The target is a fumarate hydratase C-terminal domain-containing protein from the Terrabacteria group: MIYTGRDAVLPRIARLFKEGRISSLGVDLNGAVIFHSAVSVAGVGPTTSNKVEIESSLPALSAAGVKMHVGKGALSPETVKALARHGSVYAVTPPVTALLTSRVVSRRIVAFGSEGMEAFHELKVEGLPVIIAAAGGKSVSIRGEG

The starting design is a 75-residue minibinder: QFEFDDPLELALYAYALRRELGIEPLIFIVKKGDRYRFRIRPTDPALRARLDKANFRAAAREHLRRFREELRRRR

Predicted complex (target, then binder):
């Protein structure tokens, strides 16, 4: 499954996991992809993943079964190591929002609906493009040293 | 086209392609039945021809195998 979430919802999901209440989310995160994006009438596009609210959530989300995190920007060495401990990876999108939006077939809110565009959405996609940016405890520079 | 179920296997293959060919492969998240898989697809014909070489698949599988063995040896 592919979901979207950013600042407003990812820390809340991480907290549910840490408190042993992940089942109250109502969806299964095992094997999931989380795209760090809002969902609007204009479509989707990545937000900066190294914002503290998002980046600090990634280890717990990986422990909950998320296998790929998708966003933009570089993650800290500590986060990259935590992803490797849980067998998850970090990817970035090409910088073309229209392309990304064209690959979304459908979208629906699955949790935190009061957050509107920042609610936790499920996406159905056909050929959503990504580029691996961190895996196995190592980062790959995306554009110079970051 | 190369498809993967496991994002970590995919990532190690992508690292191998980067090291061996100096390219950054574009990966597509695609639906297969009820699940999503990861497909590597070159964006130009010359890159595709280089990616079809069997050595890169074997190298990626071997790196993943070694990595999984190292994780098992750690406590």
């Amino acid at each position: 499954m592919i979901y979207t979430g950013r600042d407003a919802v990812l820390p809340r999901i991480a907290r549910l996991f840490k408190e042993g209440r992940i089942s109250s989310l109502g969806v299964d995160l095992n094997g999931a992809v989380i795209f760090h994006s809002a969902v609007s009438v204009a479509g989707v596009g990545p937000t900066t993943s190294n914002k503290v609210e998002i980046e600090s959530s990634l280890p717990a989300l990986s422990a909950a079964g998320v296998k790929m995190h998708v966003g933009k920007g570089a993650l800290s060495p500590e986060t990259v190591k935590a992803l490797a401990r849980h067998g998850s990876v970090y990817a970035v999108t090409p910088p073309v929002t229209a392309l990304l939006t064209s690959r979304v077939v459908s979208r629906r809110i699955v949790a935190f609906g009061s957050e509107g565009m920042e609610a936790f959405h499920e996406l159905k996609v056909e050929g959503l493009p990504v580029i691996i940016a961190a895996a196995g405890g190592k980062s790959v520079s995306i554009r110079g040293e970051g | 086209q190369f498809e993967f179920d496991d994002p970590l296997e995919l990532a190690l293959y992508a690292y191998a392609l980067r090291r061996e060919l100096g390219i950054e492969p574009l990966i597509f998240i695609v639906k297969k039945g009820d699940r999503y898989r990861f497909r590597i697809r070159p964006t130009d014909p010359a890159l595709r021809a280089r990616l079809d070489k069997a050595n890169f698949r074997a190298a990626a599988r071997e790196h993943l195998r070694r990595f999984r063995e190292e994780l098992r040896r750690r406590r």

The site is largely nonpolar. The binder's first helix lies across the target's Met68, Val89, Ile132 and Val140, while its second strand pairs with the target's backbone between Gly127 and Val130. Its third strand reaches the target's Ile2 and Val33.

All structures and binding outcomes here come from computational prediction, and none has been measured. Each round makes swaps in the template, the best design so far. Swapped residues always belong to the binder, and the partners they touch belong to the target.

## Round 1

A14M+R18Q alters the first helix, where Ala14 rests on Ile132 and Arg18 on Val140. Predicted affinity is about the same, so the template stays. The binder shifts: Met14 finds no steady partner, while Gln18 hydrogen-bonds to the backbone of Ser141 and the binder's Pro25 to that of Ile132. These bonds may offset the lost packing.

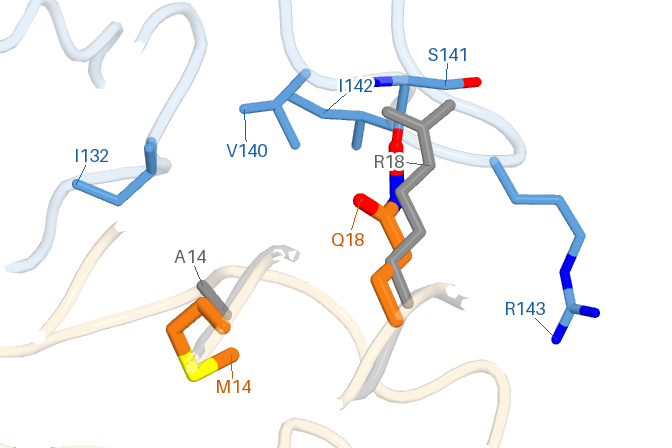
A14M+R18Q near the target's Ile132, Val140 and Ser141, with old side chains gray, new ones orange and target residues blue. Dashes in these pictures mark polar contacts in a single prediction; some don't hold up in repeat predictions, and the text doesn't count them.

## Round 2

In L8M+F28L+V30P, Leu8 starts against Val89, Phe28 covers Gly127 and Pro129, and Val30 grazes Gly127. The variant is a poorer predicted binder and has no reliable placement. Proline lacks an amide hydrogen and may distort the pairing strand, while leucine cannot reproduce the flat face of Phe28.

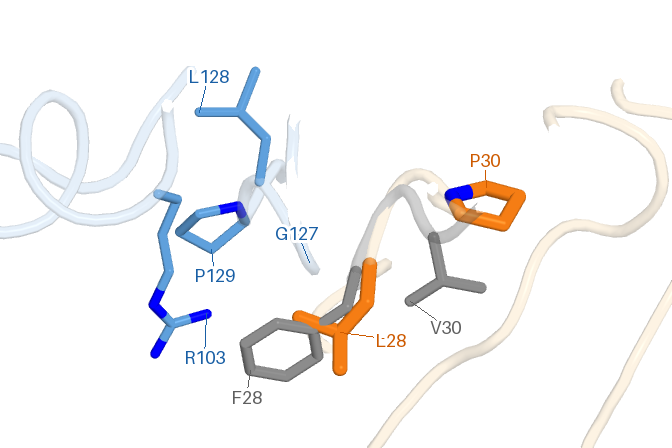
F28L+V30P beside the target's Gly127, Leu128 and Pro129.

## Round 3

L10K+A11K+F28R+I29A replaces four nonpolar residues. Leu10 skims Met68 and Ile132, Ala11 meets Val89 and Ile132, Phe28 covers Gly127 and Pro129, and Ile29 lies against Ile2 and Leu128. Predicted affinity is far lower, and the binder's position becomes uncertain. Burying charges on this greasy surface is probably costly, as is shortening Ile29.

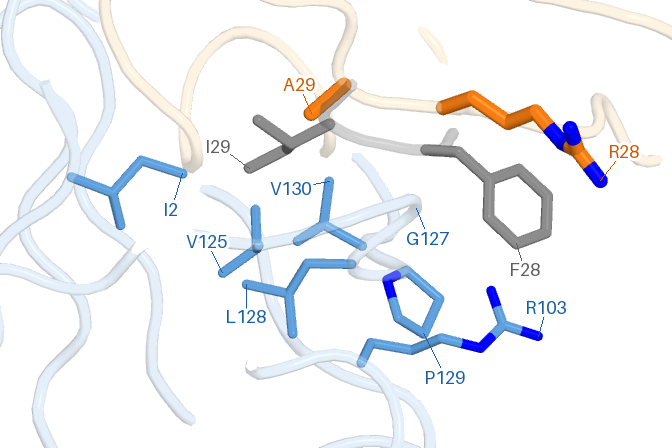
F28R+I29A, laid onto the earlier design's pose, near the target's Ile2, Leu128 and Pro129.

## Round 4

E20K+L26I+K31T involves Glu20, which has no steady partner, Leu26, which touches Pro129 and Ile131, and Lys31, which brushes Val125. The set is predicted to be helpful and becomes the template.

Thr31 packs against Lys124 and bonds to the Val125 backbone through both its main chain and its hydroxyl. The binder's Gly33 also bonds to Lys124, and its Tyr36 moves from the target's Val125 to Gly31. Ile26 keeps only Pro129, and Lys20 stays free. Longer strand pairing is the likeliest benefit, though no swap is tested alone.

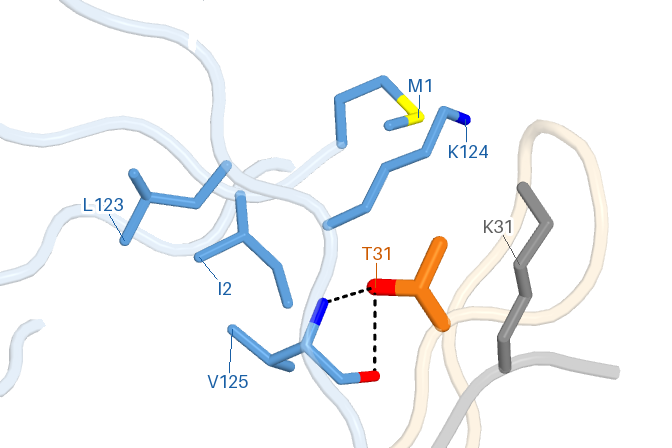
K31T beside the target's Ile2, Lys124 and Val125.

## Round 5

A14G+T31V removes the Ala14 methyl from Ile132 and changes the threonine bonded to Val125. This is expected to be a much weaker binder, with no trustworthy pose. Valine has threonine's shape without its hydroxyl, so a lost hydrogen bond is a plausible cause. Glycine may also loosen the helix.

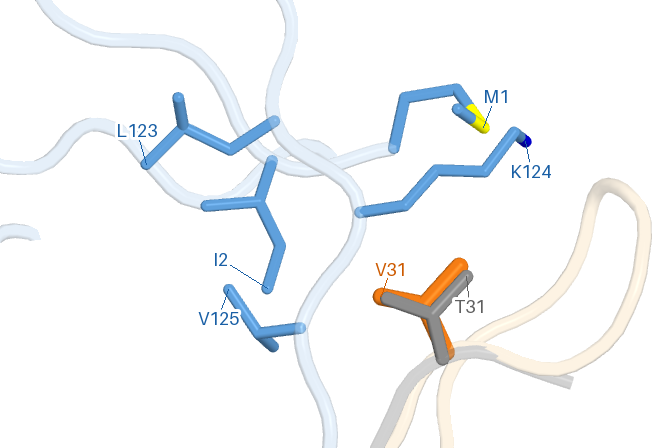
T31V beside the target's Lys124 and Val125.

## Round 6

I27V+F28M+F38A acts on two strands: Ile27 touches Val130 and Ile132, Phe28 touches Gly127 and Pro129, and Phe38 touches Met68. The combination is predicted to be very harmful, and no dependable complex emerges. Losing two aromatic rings probably matters more than trimming Ile27.

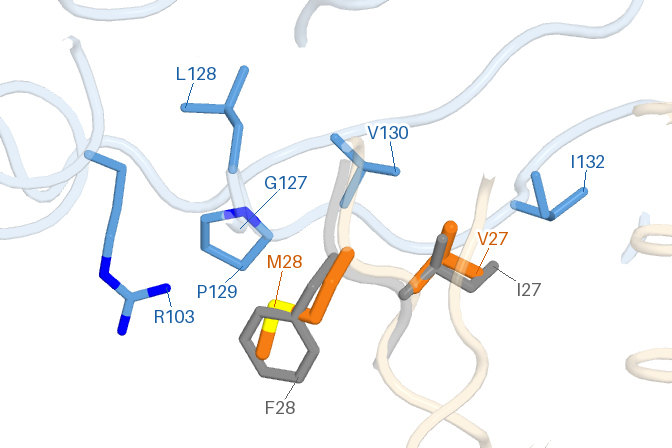
I27V+F28M near the target's Gly127, Pro129, Val130 and Ile132.

## Round 7

P25D+I29V+V30S+T31Y runs along the pairing strand. Pro25 grazes Val130 and Ile131, Ile29 packs against Val125 and Val130, Val30 grazes Val125 and Gly127, and Thr31 bonds to Val125. Predicted affinity is much lower, with the pose unresolved. Tyrosine's hydroxyl probably sits too far out to replace threonine's, and aspartate and serine are weaker strand formers.

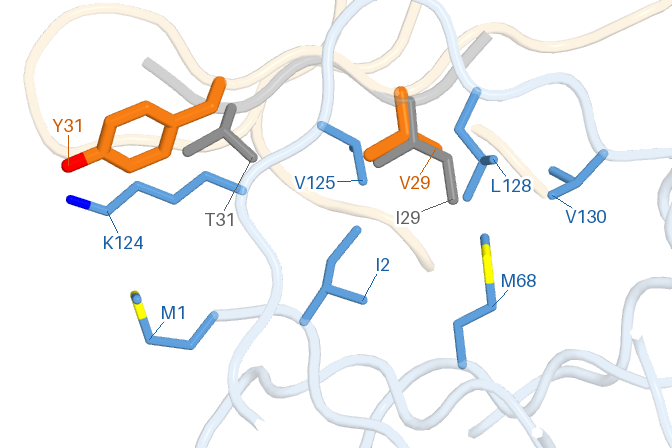
I29V+T31Y near the target's Lys124, Val125 and Val130.

## Round 8

P7D+E24Q+Y36W+L71W is spread across the binder. Pro7 touches Lys67, Glu24 forms a salt bridge with Arg143, Tyr36 lies among Met1, Ile2, Gly31 and Val33, and Leu71 brushes Ala84. The result is a far poorer predicted binder that cannot be placed with confidence. Glutamine forfeits the charge pair, and tryptophan may crowd position 36.

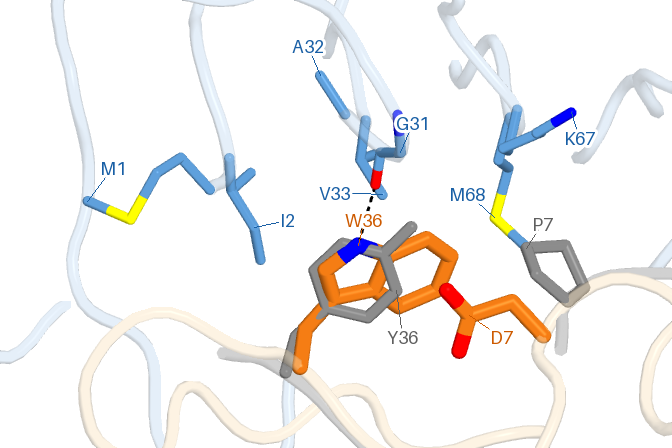
P7D+Y36W near the target's Met1, Val33 and Lys67.

## Round 9

Y15L+V30R changes Tyr15, now resting only on Val140, and Val30, in slight contact with Val125 and Gly127. Predicted affinity is higher, and both swaps enter the template.

Leu15 nestles among Ile132, Ala135 and Val140, apparently fitting this nonpolar patch better than the ring does. Arg30 lies against Glu126, where its positive charge may help, although no salt bridge is seen. The binder's Thr31 also reaches Ile2. Either swap could account for the gain.

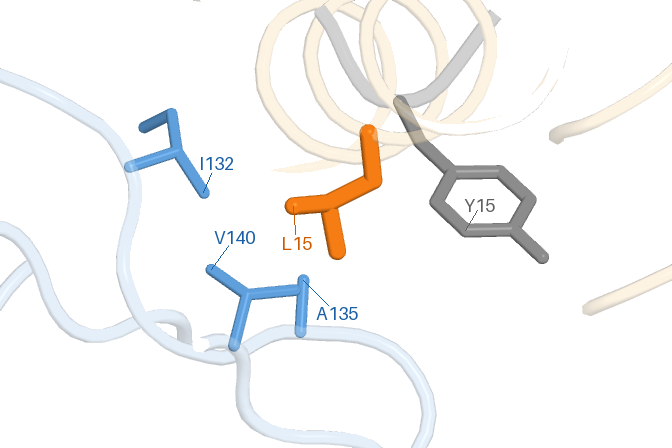
Y15L among the target's Ile132, Ala135 and Val140.

## Round 10

A11G+I27V takes one carbon each from Ala11, on Val89 and Ile132, and Ile27, on Val130 and Ile132. The pair is predicted to be harmless but no help, and the template stands. Gly11 only skims its neighbours, and Val27 keeps Val130 but loses Ile132. The binder's Leu15 gains Ala134, perhaps compensating.

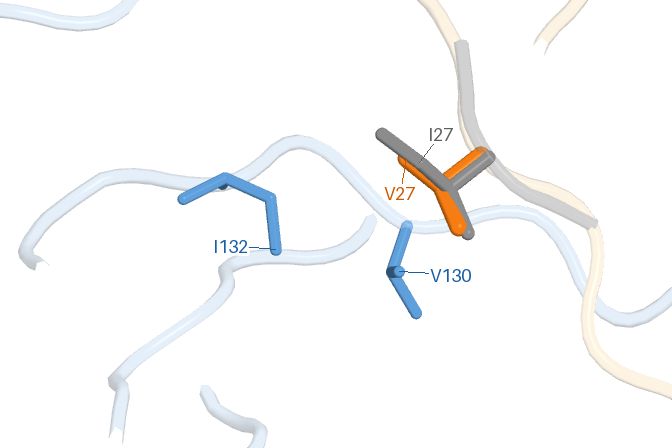
I27V beside the target's Val130 and Ile132.

## Round 11

P7A+P25M+I27V replaces Pro7, against Lys67 and Met68, and Pro25, grazing Ile131, and again shortens Ile27 on Val130 and Ile132. This design is expected to be a stronger binder and takes over as the template.

The swapped positions keep their partners, so their contacts do not explain the gain. Elsewhere, the binder's Leu15 reaches Ala134, Arg19 reaches Lys138 and Ile29 reaches Ile2. Removing the prolines may let the helix and strand settle more comfortably.

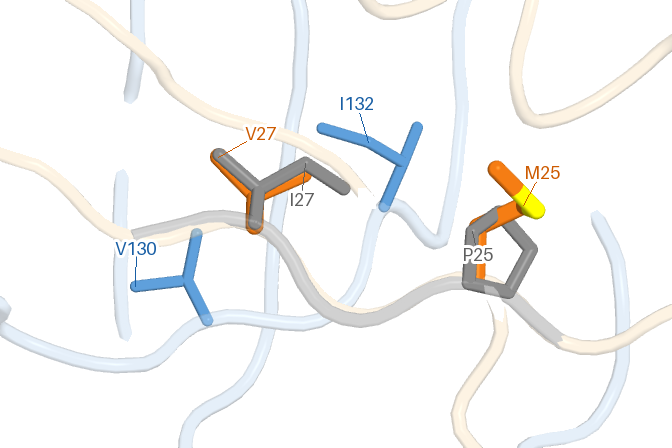
P25M+I27V near the target's Val130 and Ile132.

## Round 12

In A11E+R30N+R35Q+F38W, Ala11 faces Val89 and Ile132, Arg30 lies on Glu126, Arg35 brushes Met1, and Phe38 meets Met68. Predicted affinity is far lower, and no convincing pose remains. Like lysine earlier, glutamate at position 11 would push a charge against nonpolar side chains. Losing Arg30 may add to the cost.

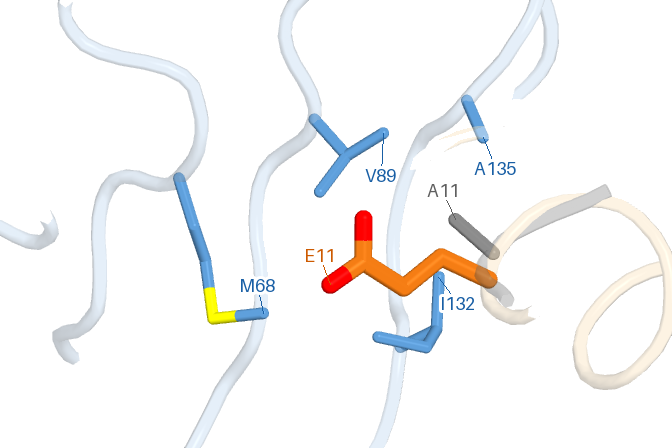
A11E facing the target's Met68, Val89 and Ile132.

## Round 13

A7G+L8E+Y36L changes Ala7, on Lys67 and Met68, and Leu8, now loosely touching Val89 and its surroundings. It also removes Tyr36 from the target's Met1, Gly31 and Val33. The swaps are predicted to be harmful.

Gly7 loses both partners, and Glu8 presses a charge against Gly87 and Val89. Leu36 packs against Met1, Ile2 and Val33 but cannot keep tyrosine's hydrogen bond to Gly31. The helix swaps are plausible causes, though neither is isolated.

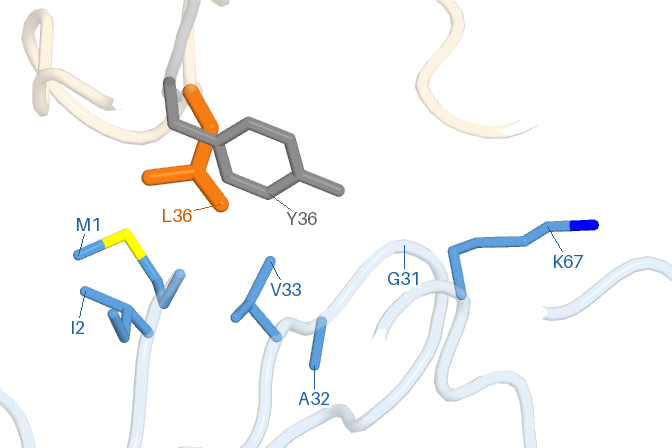
Y36L near the target's Met1, Ile2, Gly31 and Val33.

## Round 14

R19K+I26M+F38Y+F67L involves Arg19 beside the like-charged Lys138, Ile26 on Pro129, Phe38 on Met68 and Phe67 on Ala84. The variant is expected to be a weaker binder.

Met26 spreads to Pro94, Val130 and Ile131, and Tyr38 keeps Met68. Lys19, however, retains the repulsion without the packing, Leu67 has no steady partner, and the binder's Leu15 loses Ala134. These losses seem to outweigh methionine's wider reach.

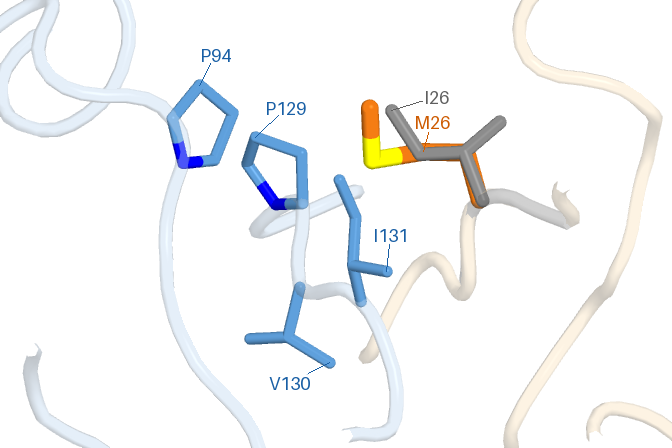
I26M near the target's Pro94, Pro129, Val130 and Ile131.

## Round 15

A14R+R18Y+F28M+R30L alters Ala14 on Ile132, Arg18 on Val140 and the Ser141 backbone, Phe28 on Gly127 and Pro129, and Arg30 on Glu126. It gives a much poorer predicted binder whose placement is unreliable. Every variant lacking Phe28 has lost its pose, suggesting that the ring matters, although other swaps always accompany its removal.

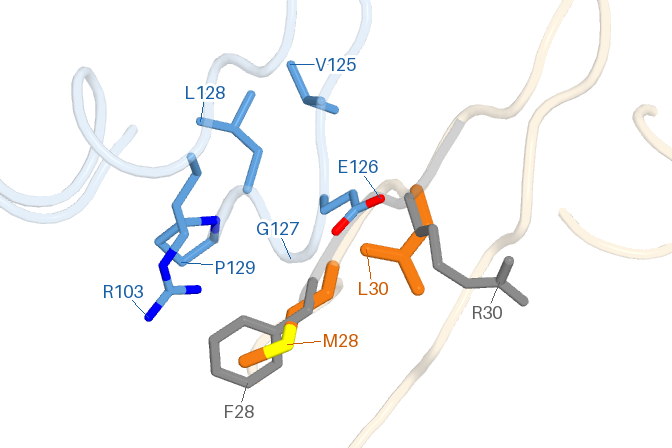
F28M+R30L beside the target's Glu126, Gly127 and Pro129.

## Round 16

A11I+D34Q enlarges Ala11, between Val89 and Ile132, and neutralizes Asp34, which grazes Met1 and Lys124. Predicted affinity is lower.

Ile11 keeps both partners and Gln34 packs against Met1. Yet the binder's Ala7 leaves Lys67 and Met68, and its Ala14 leaves Ile132, even as its Phe4 gains Lys67 and Val89. The branched side chain probably props the helix away from the surface.

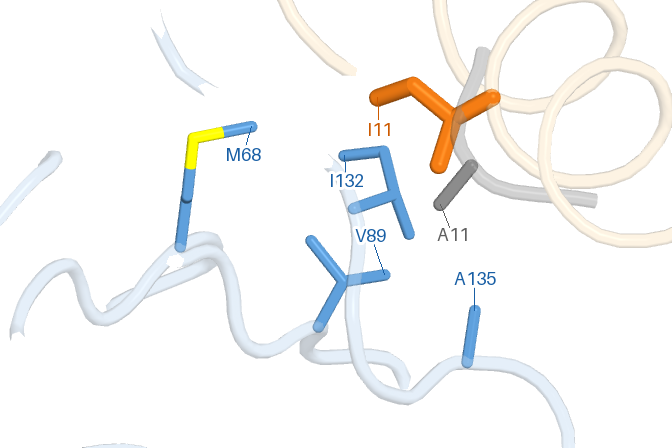
A11I facing the target's Val89 and Ile132.

## Round 17

In L10V+D34R+Y36I+F38Y, Leu10 skims Met68 and Ile132, Asp34 skims Met1 and Lys124, Tyr36 touches Met1, Gly31 and Val33, and Phe38 touches Met68. The design is a better predicted binder and becomes the template.

Arg34 packs against Met1 and forms a backbone hydrogen bond with it. Ile36 keeps Met1 and Val33, Tyr38 spans Val33 and Met68, and Val10 has no steady partner. A closer fit at the target's N-terminus may explain the gain. Tyr38 also appears in round 14, so its own contribution is unclear.

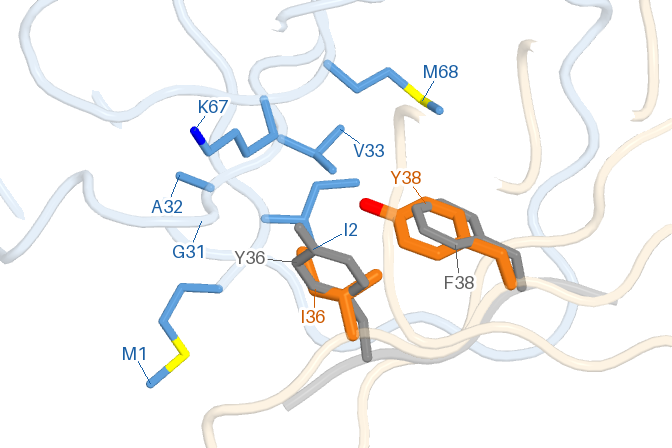
Y36I+F38Y near the target's Met1, Val33 and Met68.

## Round 18

R41E+F56R+R73A changes three residues with no steady target contact. Predicted affinity is essentially unchanged, and the template is kept. The new side chains also stay clear of the target, which probably explains why even a charge reversal is tolerated.

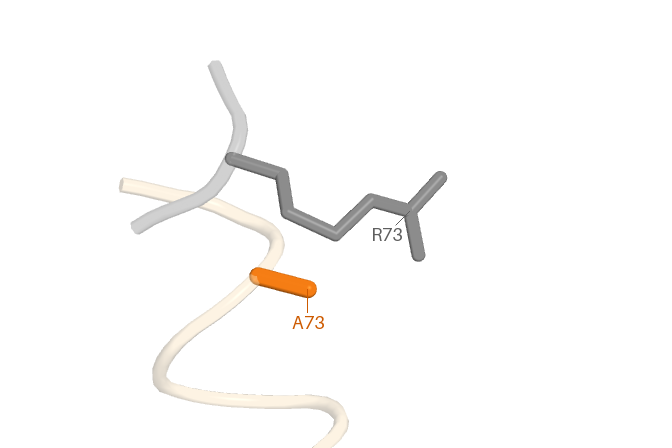
R73A, with the old binder laid onto the new pose and no target residue close enough to draw.

## Round 19

R30F+F67V+L71S replaces Arg30 on Glu126, Phe67 on Gly136 and Leu71, which has no steady partner. The set is predicted to be strongly harmful.

None of the new side chains holds the target, and the binder shifts: its Ala14 loses Ile132, Leu15 loses Val140 and Arg18 loses Ser141. Shrinking two hydrophobic residues in the third helix may disturb support for the first, compounding the loss at Glu126.

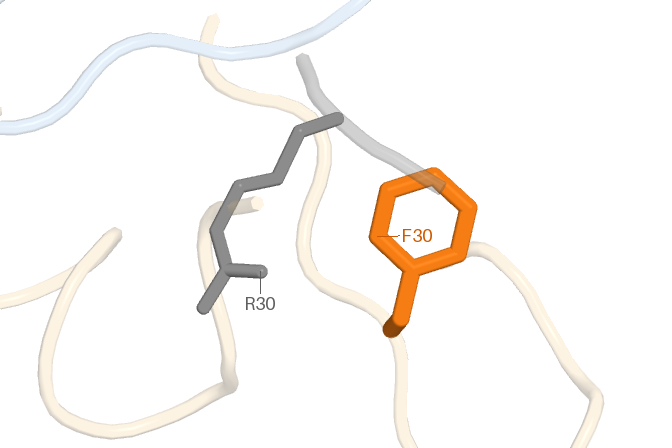
R30F, with the old binder laid onto the new pose and no target residue close enough to draw.

## What the target asks of a binder

The best design is the round 17 template, which carries the swaps of rounds 4, 9, 11 and 17: QFEFDDALEVALYALALRRKLGIEMIVFIRTKGRRIRYRIRPTDPALRARLDKANFRAAAREHLRRFREELRRRR

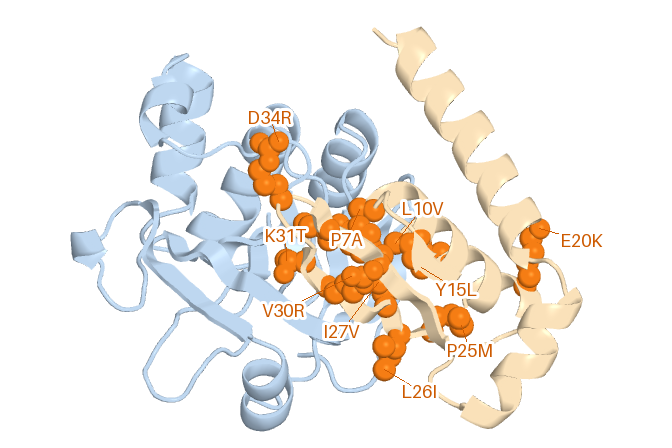
The whole final complex, with the target pale blue, the binder pale orange and side chains that differ from the start as orange spheres.

This design has a confidently modelled interface and far higher predicted affinity than the start. Because swaps come in groups, the preferences at single positions remain inferences.

The predictions favor a binder strand paired with the target's backbone from Val125 to Val130. It needs a branched nonpolar residue at position 27, phenylalanine at 28 over Gly127 and Pro129, isoleucine at 29, arginine at 30 beside Glu126, and threonine at 31 to bond with Val125.

On the binder's first helix, they favor small side chains at 7, 11 and 14, close to the target's Met68, Val89 and Ile132, and leucine at 15 between Ile132, Ala135 and Val140. The binder's Arg34, Ile36 and Tyr38 cover the target's Met1, Val33 and Met68, with Phe67 supporting the far edge at Gly136.

The changes to avoid, on these predictions, are charge at binder positions 8 and 11, bulk at 11, tryptophan at 36 or 38, proline at 30, and loss of the Thr31 hydroxyl or the rings of Phe28 and Phe67.